The target is an anti-sigma factor antagonist from Bacillales, shown here as what may be a single domain of the full protein. The binder is an antibody Fv, with a heavy chain (HC) and a light chain (LC). Nothing here was measured at the bench: the structures and the effects on binding are all computational predictions. Residues are numbered sequentially along each chain as shown.

Target sequence: MADINQIDDIVVVTLAGELDNLQANRIRSTISSSIFTGKVRGIIWDLSRLGFMDSAGIGLILGRMRDLAPYNGETFIINPSPTMEKIFNFSGLGSNIRHGSVESVIGEIGGVLYEK

Starting design: VH: QVQLVQSGAEVKKPGSSVKVSCKASGYIYTSKNMNWVRQAPGQGLEWMGWINTNFGFEYYNPKFKGRVTITADKSTSTAYMELSSLRSEDTAVYYCARNLARSGMAYWGQGTTVTVSS VL: DIVMTQSPDSLAVSLGERATINCRSSQSLPEDRRGYFLEWYQQKPGQPPKLLIYKLSKRFSGVPDRFSGSGSGTDFTLTISSLQAEDVAVYYCFHGGYPPRTFGGGTKVEIK

Folding the sequences together gives this model.
């Protein structure tokens, strides 16, 4: 099951249960349409209640990161299971993982870390 | 100290291709873009494209689409820009430039002069 | 395509006086939660460009306080509050946060 909610320029995708190819395809169309308006600056994937994600789900996240790249958009994956966290690390997504609330990550996207 | 060191000057004939390299030396914190920017003699700066060096996502200025290929080799910390079907108008200095997190192009290579002449 | 038009092409200013460089976009640049992605670069002869200002008004590390950036919508300004001899250069605006990414044509700043 997937819930897609947009808060201003941030898309929050909440996933629960298992994400299969059929669900991934439906989600892809919806999110890509939002990105191509040019108004989306970040995507948060809330995996707090997700039991399993296969290679199609990983591809869904990576594909949306590619769609965001021209817009310098940010992607975060919050609260993955320990098993999923290992998979994300192997996929190069380790720096995109956060443990915490959607609200704190929205704050991070809105903030600018001071450059040294 | 992070430095970007580019390959040496090239003289090319019209119709050929050139591939310029950009090696990052020193410690690199990488998950950001390597940009390519060129400057023809006496002219302004022109953004050509970039590549995300972690995931390989590239994006090109539409002006150069079809002639420019940008690649990266993480194992050697080296990015490449290849420009094909060269014309005299492609004579320029070609720069690589790297973004820091959430900043502009903070680090620049020394530039590579490419001369296209018959 | 978004065209970035700088004015003037060339500017002569006395030492210690204010230099103002304008950059205008052909379309309104959106301000998002991360600010405007408008940047200013300085280039001296024979050197690569150097980042001065990013996100409209943030000075990059080591850039003197006399450099400031401002603007909104289609109109953006780089100001050098008290021109120094080392500020003689060509200045470029750049919008770099979203496609298309383009530089302005440049403004040459000289001592009067």
């Amino acid at each position: 099951m997937a819930d897609i909610n947009q808060i201003d320029d941030i898309v929050v995708v909440t996933l629960a249960g298992e994400l299969d190819n059929l669900q991934a395809n439906r989600i892809r169309s919806t999110i890509s349409s939002s990105i191509f308006t040019g108004k989306v600056r970040g995507i948060i994937w809330d995996l707090s209640r997700l039991g399993f994600m296969d290679s199609a789900g990983i591809g869904l996240i990576l594909g949306r990161m590619r769609d965001l790249a021209p817009y310098n958009g940010e992607t975060f994956i919050i609260n993955p299971s320990p098993t999923m966290e290992k998979i994300f690390n192997f996929s190069g997504l380790g720096s995109n993982i956060r443990h915490g609330s959607v609200e704190s990550v929205i704050g991070e996207i809105g903030g600018v870390l001071y450059e040294k | 100290q992070v430095q970007l060191v580019q390959s040496g000057a090239e003289v090319k004939k019209p119709g050929s291709s050139v591939k310029v390299s950009c090696k990052a030396s020193g410690y690199i914190y990488t998950s950001k873009n390597m940009n390519w920017v060129r400057q023809a003699p006496g002219q302004g700066l022109e953004w050509m494209g970039w590549i995300n060096t972690n995931f390989g996502f590239e994006y090109y200025n539409p002006k150069f689409k079809g002639r420019v290929t940008i690649t990266a080799d993480k194992s050697t910390s080296t990015a490449y820009m290849e420009l094909s079907s060269l014309r005299s108008e492609d004579t320029a200095v070609y720069y690589c430039a790297r973004n820091l997190a959430r900043s502009g192009m903070a680090y620049w290579g020394q530039g590579t002069t490419v001369t296209v002449s018959s | 395509d978004i065209v970035m038009t700088q004015s003037p092409d060339s500017l002569a200013v006395s030492l210690g006086e204010r230099a103002t460089i304008n950059c205008r976009s052909s379309q309104s640049l959106p301000e998002d939660r991360r600010g405007y992605f408008l940047e200013w670069y300085q280039q001296k002869p024979g050197q690569p460009p150097k980042l001065l200002i990013y996100k409209l008004s943030k000075r990059f590390s080591g850039v003197p306080d006399r450099f400031s950036g401002s603007g909104s919508g289609t109109d953006f300004t780089l100001t050098i509050s008290s021109l120094q001899a080392e500020d003689v250069a060509v200045y470029y605006c750049f919008h770099g946060g979203y496609p298309p990414r383009t530089f302005g044509g440049g403004t040459k700043v000289e001592i009067k």

In the starting model, the heavy chain's second loop, CDR-H2, lies over the target's helices. HC Phe55 nestles against target Leu62, Met65, Gly92 and Leu93, while HC Phe57 covers Met65 and Arg66. HC Asn54 hydrogen-bonds to the backbone of Gly92, HC Glu58 forms a salt bridge with Arg66, and HC Tyr59 rests on Pro70. From CDR-H3, HC Arg102 pairs with target Glu74.

The light chain takes the other side. LC Arg33 reaches target Asp8 and Asp9, LC Asp32 pairs with Arg41, and LC Tyr98, Pro99 and Arg101 gather around Pro70 and Tyr71. Each mutant below is compared with the baseline, meaning the best design so far.

## LC Asp32Arg

Would you expect LC Asp32Arg to help this binder engage the target? No, predicted engagement is about the same, and the baseline stays.

Position 32 is in CDR-L1. In the baseline, Asp32 contacts target Arg41 and forms a salt bridge with it. Arg32 gives that up and lies against target Lys39 instead, a neighbor of like charge. Nearby, LC Arg34 gains a salt bridge with target Asp9 as LC Arg33 loses its own. One plausible reading is that these exchanges roughly cancel.

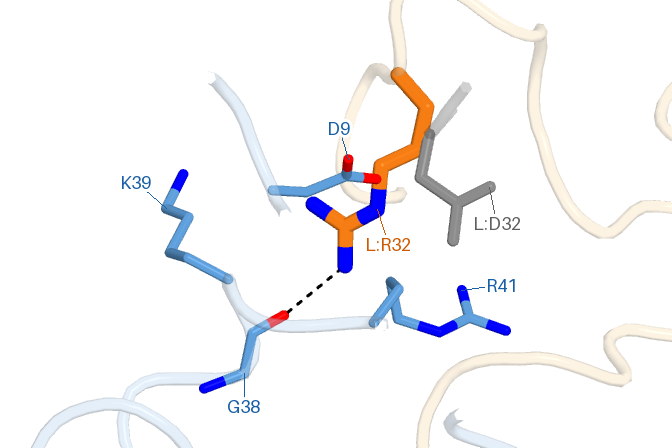
LC Asp32Arg, with the old side chain in gray, the new one in orange and target residues Asp9, Gly38, Lys39 and Arg41 in blue. These views use one predicted model apiece and draw its polar contacts as dashes; the description keeps to bonds found in a majority of the models.

## HC Phe57Leu with LC Arg33Tyr

Is the pair HC Phe57Leu and LC Arg33Tyr something I'd regret ordering, binding-wise? Probably; predicted binding gets much worse, and the baseline stays.

HC Phe57, in CDR-H2, covers target Met65 and Arg66. LC Arg33, in CDR-L1, forms salt bridges with Asp8 and Asp9 and also touches Ile10 and Gly110. The mutant has no reliably modelled binding position, so its new contacts can't be read. Leucine loses an aromatic ring and tyrosine loses a positive charge beside two acids; either could plausibly hurt, and this mutant can't separate them.

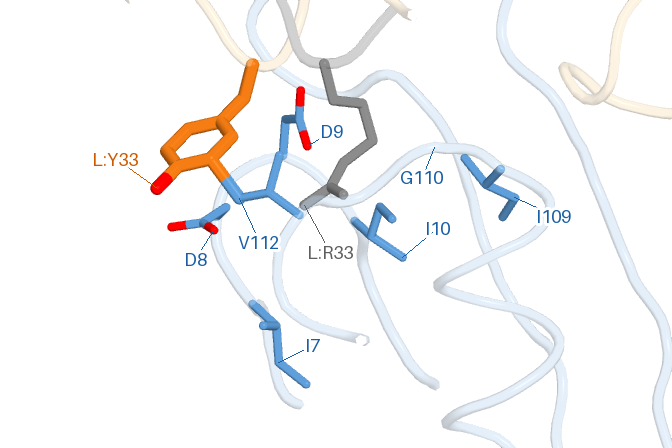
LC Arg33Tyr, near target residues Asp8, Asp9, Ile10 and Gly110.

## HC Phe55Val

Weaker or stronger: the binder with HC Phe55Val? Much weaker, by prediction, so the baseline is unchanged.

Phe55 sits in CDR-H2, where its ring touches target Leu62, Met65, Gly92 and Leu93. Valine is also hydrophobic, but smaller and not aromatic. The model no longer places the binder with confidence. The likely reason is that valine is too small to fill the space the ring occupied, which suggests that being greasy is not enough here.

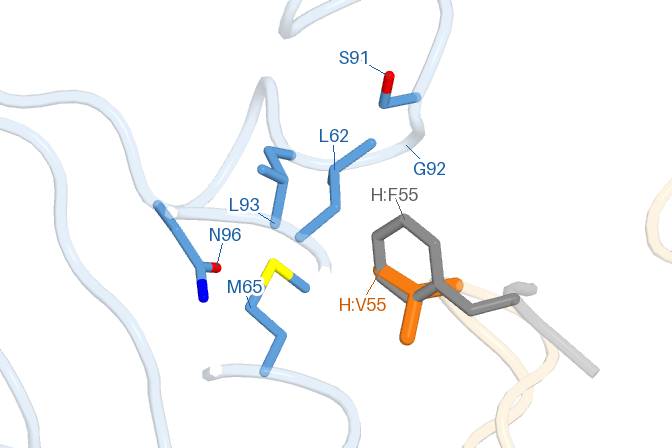
HC Phe55Val, near target residues Leu62, Met65, Gly92 and Leu93.

## HC Asn54Lys

Does HC Asn54Lys reduce binding to the target? No, it is predicted to increase it, and this mutant becomes the new baseline.

Asn54, also in CDR-H2, uses its side chain to hydrogen-bond to the backbone of target Gly92. Lys54 keeps that bond, lies against Gly92 as well, and adds a hydrogen bond to target Ser95. Elsewhere, LC Arg33 loses its salt bridge with Asp8. The gain probably reflects lysine's longer side chain, which can touch more of the target while still offering a polar end.

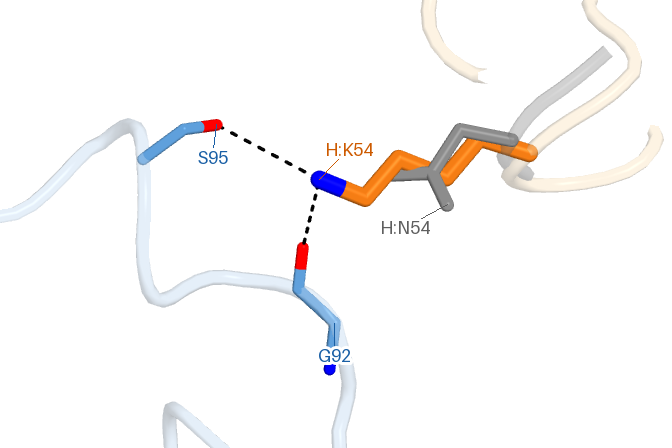
HC Asn54Lys, near target residues Gly92 and Ser95.

## HC Phe57His with LC Gly35Tyr

If you have time, could you check for me whether HC Phe57His plus LC Gly35Tyr gives the target a stronger partner than the baseline? No, a much weaker one is predicted, and the baseline stays.

In the current baseline, HC Phe57 touches target Met65, Arg66 and Ala69. LC Gly35, in CDR-L1, hydrogen-bonds through its own backbone to target Tyr114. With both changed, the model again finds no dependable placement. Histidine is aromatic but more polar than phenylalanine, which may suit this contact less well. Tyrosine is also far bulkier than glycine, so the blame can't be assigned.

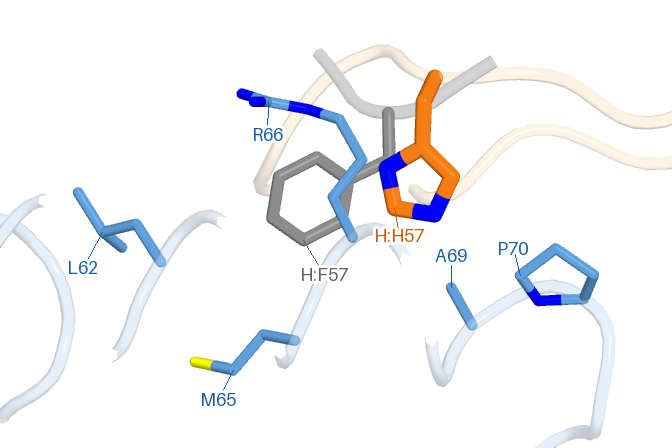
HC Phe57His, near target residues Met65, Arg66 and Ala69.

## LC Arg101Tyr

Would you expect LC Arg101Tyr to help this binder engage the target? Yes, it is predicted to help, and it is carried forward as the new baseline.

Position 101 is in CDR-L3. The arginine side chain hydrogen-bonds to the backbone of target Pro70, and the tyrosine side chain does the same. Around it, HC Trp50 now rests on Pro70 and LC Arg34 touches Val112. Tyrosine may suit this spot because it keeps the hydrogen bond without placing a charge beside a nonpolar proline.

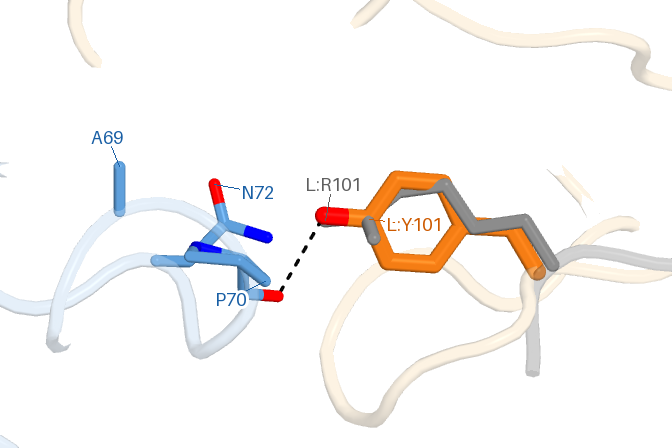
LC Arg101Tyr, near target residues Ala69, Pro70 and Asn72.

## HC Leu100Tyr with LC Gly96Ser

Is the pair HC Leu100Tyr and LC Gly96Ser something I'd regret ordering, binding-wise? No, it improves predicted binding, and both mutations enter the baseline.

HC Leu100, in CDR-H3, has no steady contact with the target, whereas Tyr100 lies against target Glu115. LC Gly96, in CDR-L3, hydrogen-bonds through its backbone to target Asn72; Ser96 only grazes that residue. HC Arg102 picks up two hydrogen bonds with Asn72, one from its backbone and one from its side chain. In exchange, HC Lys32 loses its bond to Asn72 and HC Lys54 loses the one to Ser95. The larger tyrosine probably contributes by reaching the target, but the two mutations were never separated.

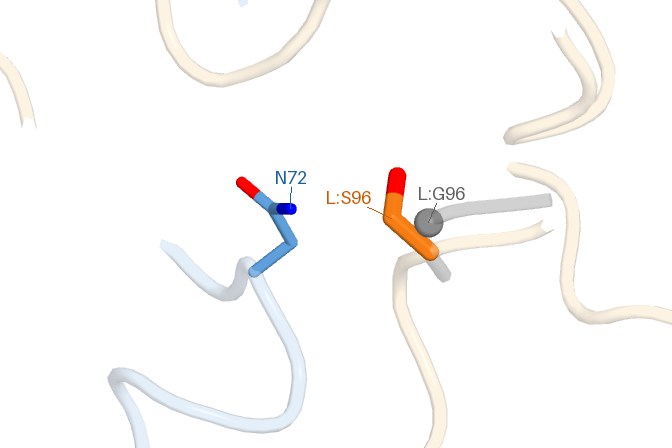
LC Gly96Ser, near target residue Asn72.

## HC Ala101Gly with LC Gly97Tyr

Weaker or stronger: the binder with HC Ala101Gly and LC Gly97Tyr? Weaker, by prediction, so the baseline holds its place.

HC Ala101, in CDR-H3, touches target Glu115, and glycine loses that contact. LC Gly97, in CDR-L3, sits lightly beside target Arg41, Pro70, Tyr71 and Asn72. Tyr97 is much larger yet makes no firmer contact, and the backbone hydrogen bond from HC Arg102 to Asn72 disappears. Crowding by the tyrosine is a possible cause, but the pair alone doesn't prove it.

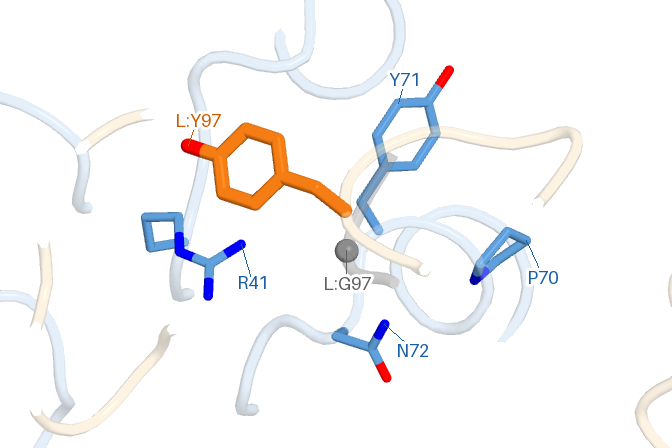
LC Gly97Tyr, near target residues Arg41, Pro70, Tyr71 and Asn72.

## HC Ala101Gly

Does HC Ala101Gly reduce binding to the target? No, predicted binding holds at about the same level, and the baseline stays.

This is one half of the previous pair, tested alone. The contact with target Glu115 is again lost, at little predicted cost, perhaps because alanine's side chain is so small to begin with. That shifts suspicion for the previous loss toward LC Gly97Tyr, although the two mutations might also act together.

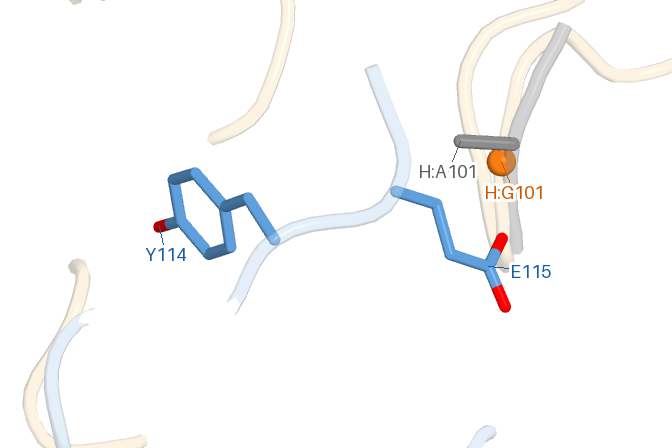
HC Ala101Gly, near target residues Tyr114 and Glu115.

## HC Phe55Ser with HC Tyr100Asn

If you have time, could you check for me whether HC Phe55Ser plus HC Tyr100Asn gives the target a stronger partner than the baseline? No, a much weaker one is predicted, and the baseline remains.

Ser55 loses all of Phe55's contacts with Leu62, Met65, Gly92 and Leu93, and Asn100 loses the contact with Glu115. The whole binder shifts on the target. HC Lys54 lets go of Gly92, and LC Asp32 ends up near Asp9, a residue of like charge, though LC Arg33 does gain a salt bridge with Asp9. Replacing a large aromatic with a small polar group probably matters most, since Phe55Val alone was also predicted to be far worse, but the share due to Tyr100Asn is unknown.

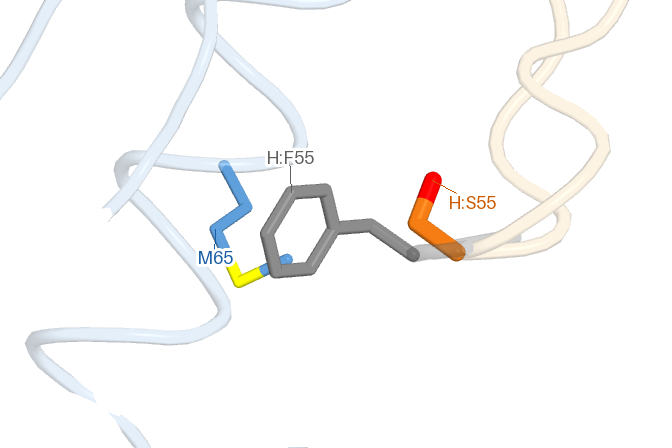
HC Phe55Ser, with the old binder laid onto the new pose, near target residue Met65.

## HC Arg102Lys

Would you expect HC Arg102Lys to help this binder engage the target? No, predicted engagement is about the same, and the baseline stays.

Arg102, in CDR-H3, hydrogen-bonds to target Asn72 and forms a salt bridge with Glu74. Lys102 still lies against Glu74, but the modelled hydrogen bonds and salt bridge are gone. Lysine keeps the positive charge near that acid, which may be why so little changes.

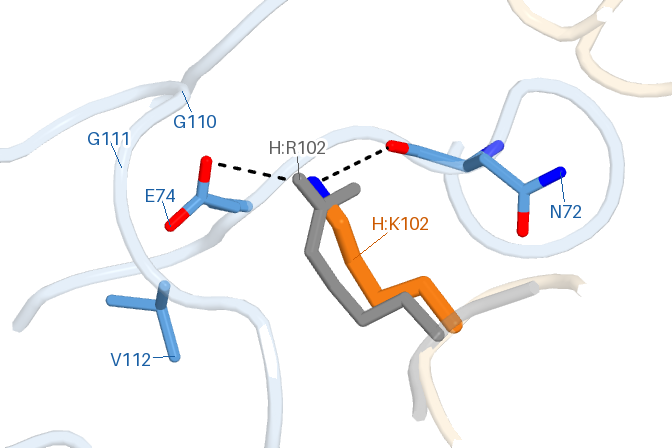
HC Arg102Lys, near target residues Asn72 and Glu74.

## HC Gly104Ala with LC Tyr36Lys

Is the pair HC Gly104Ala and LC Tyr36Lys something I'd regret ordering, binding-wise? Not really; predicted binding is about the same, and the baseline stays.

HC position 104 is in CDR-H3 and LC position 36 in CDR-L1. Neither has a steady target contact before or after, which probably explains the small effect. HC Lys54 regains its hydrogen bond to Ser95, while HC Arg102 loses its backbone bond to Asn72.

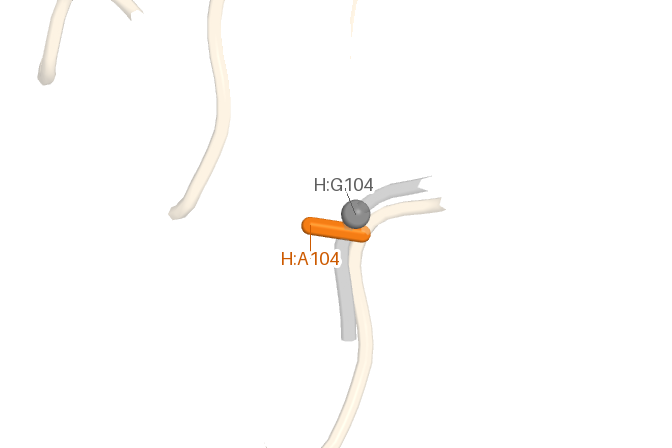
HC Gly104Ala, with no target residue close enough to be drawn.

## HC Ser103Gly

Weaker or stronger: the binder with HC Ser103Gly? Neither, by prediction, and the baseline is kept.

Ser103, in CDR-H3, only brushes target Asn72, and so does Gly103. Little is lost with so small a side chain. The backbone hydrogen bond from HC Arg102 to Asn72 vanishes here too, without a clear predicted penalty.

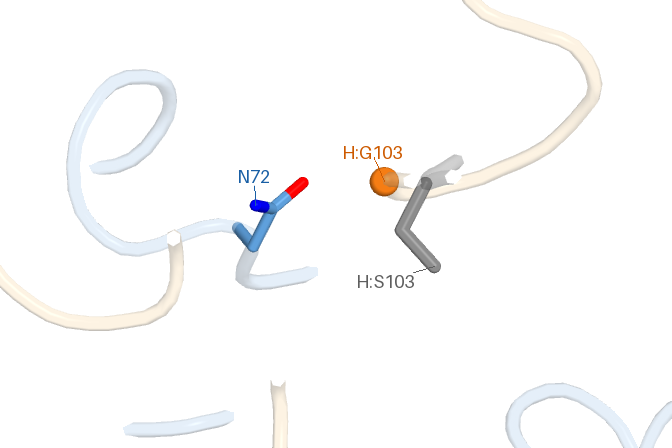
HC Ser103Gly, near target residue Asn72.

## LC Gly97Val

Does LC Gly97Val reduce binding to the target? Yes, it is predicted to reduce it, and the baseline stays.

Val97 still only skims target Pro70, Tyr71 and Asn72, as Gly97 did. LC Tyr101 loses its contact with Pro70, while LC Asp32 and Arg33 gain salt bridges with Arg41 and Asp9. Those gains evidently don't make up the difference in the prediction. Added bulk is the likely problem, which also fits the weaker pair containing Gly97Tyr.

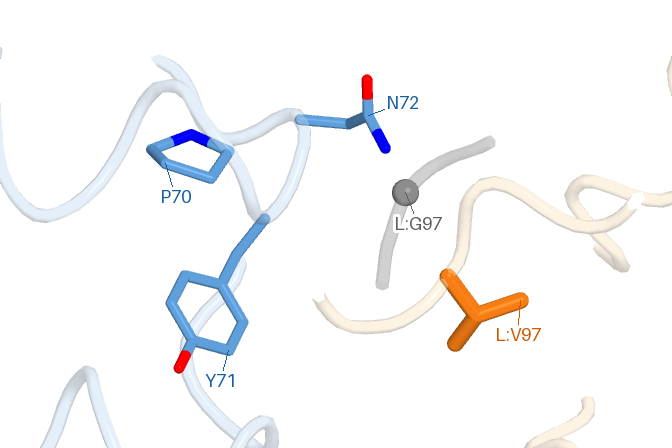
LC Gly97Val, near target residues Pro70, Tyr71 and Asn72.

## The design that comes out ahead

The best design overall carries HC Asn54Lys, HC Leu100Tyr, LC Gly96Ser and LC Arg101Tyr. It is predicted to bind far better than the starting design, with a confidently modelled interface.

Final design: VH: QVQLVQSGAEVKKPGSSVKVSCKASGYIYTSKNMNWVRQAPGQGLEWMGWINTKFGFEYYNPKFKGRVTITADKSTSTAYMELSSLRSEDTAVYYCARNYARSGMAYWGQGTTVTVSS VL: DIVMTQSPDSLAVSLGERATINCRSSQSLPEDRRGYFLEWYQQKPGQPPKLLIYKLSKRFSGVPDRFSGSGSGTDFTLTISSLQAEDVAVYYCFHSGYPPYTFGGGTKVEIK

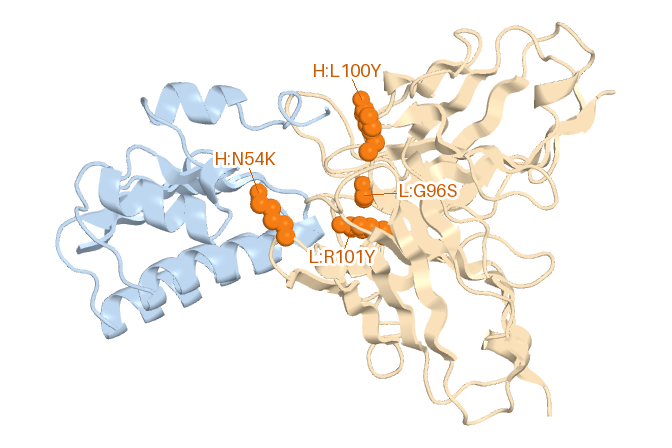
The whole final complex, with the target in pale blue, the binder in pale orange and the side chains that differ from the start as orange spheres.

## What this target wants from a binder

The predictions favor a large aromatic at HC 55, set against target Leu62, Met65, Gly92 and Leu93. Valine alone fared far worse there, as did serine in a pair. Phenylalanine also looks like the choice to keep at HC 57, beside Met65 and Arg66, but both replacements came with a second mutation, so that lesson is less certain.

At HC 54, a long, polar-tipped lysine is favored next to Gly92. At LC 101, tyrosine is favored over arginine beside Pro70. Tyrosine at HC 100 and serine at LC 96 are favored as a pair, with their separate contributions unknown.

LC 97 is best left as glycine: valine is predicted to weaken binding, and tyrosine probably does too. HC 101 and 103 tolerate glycine, HC 102 tolerates lysine, and LC 32 tolerated a reversal of charge in the starting design. HC Tyr59, LC Tyr98 and LC Pro99 also line the interface around Pro70 and Tyr71, but they were never varied, so their importance remains open.

The broader lesson is to protect the aromatic contacts of CDR-H2 first, avoid bulk at LC 97, and not count hydrogen bonds or salt bridges as if each were worth the same. Several came and went here with little predicted effect.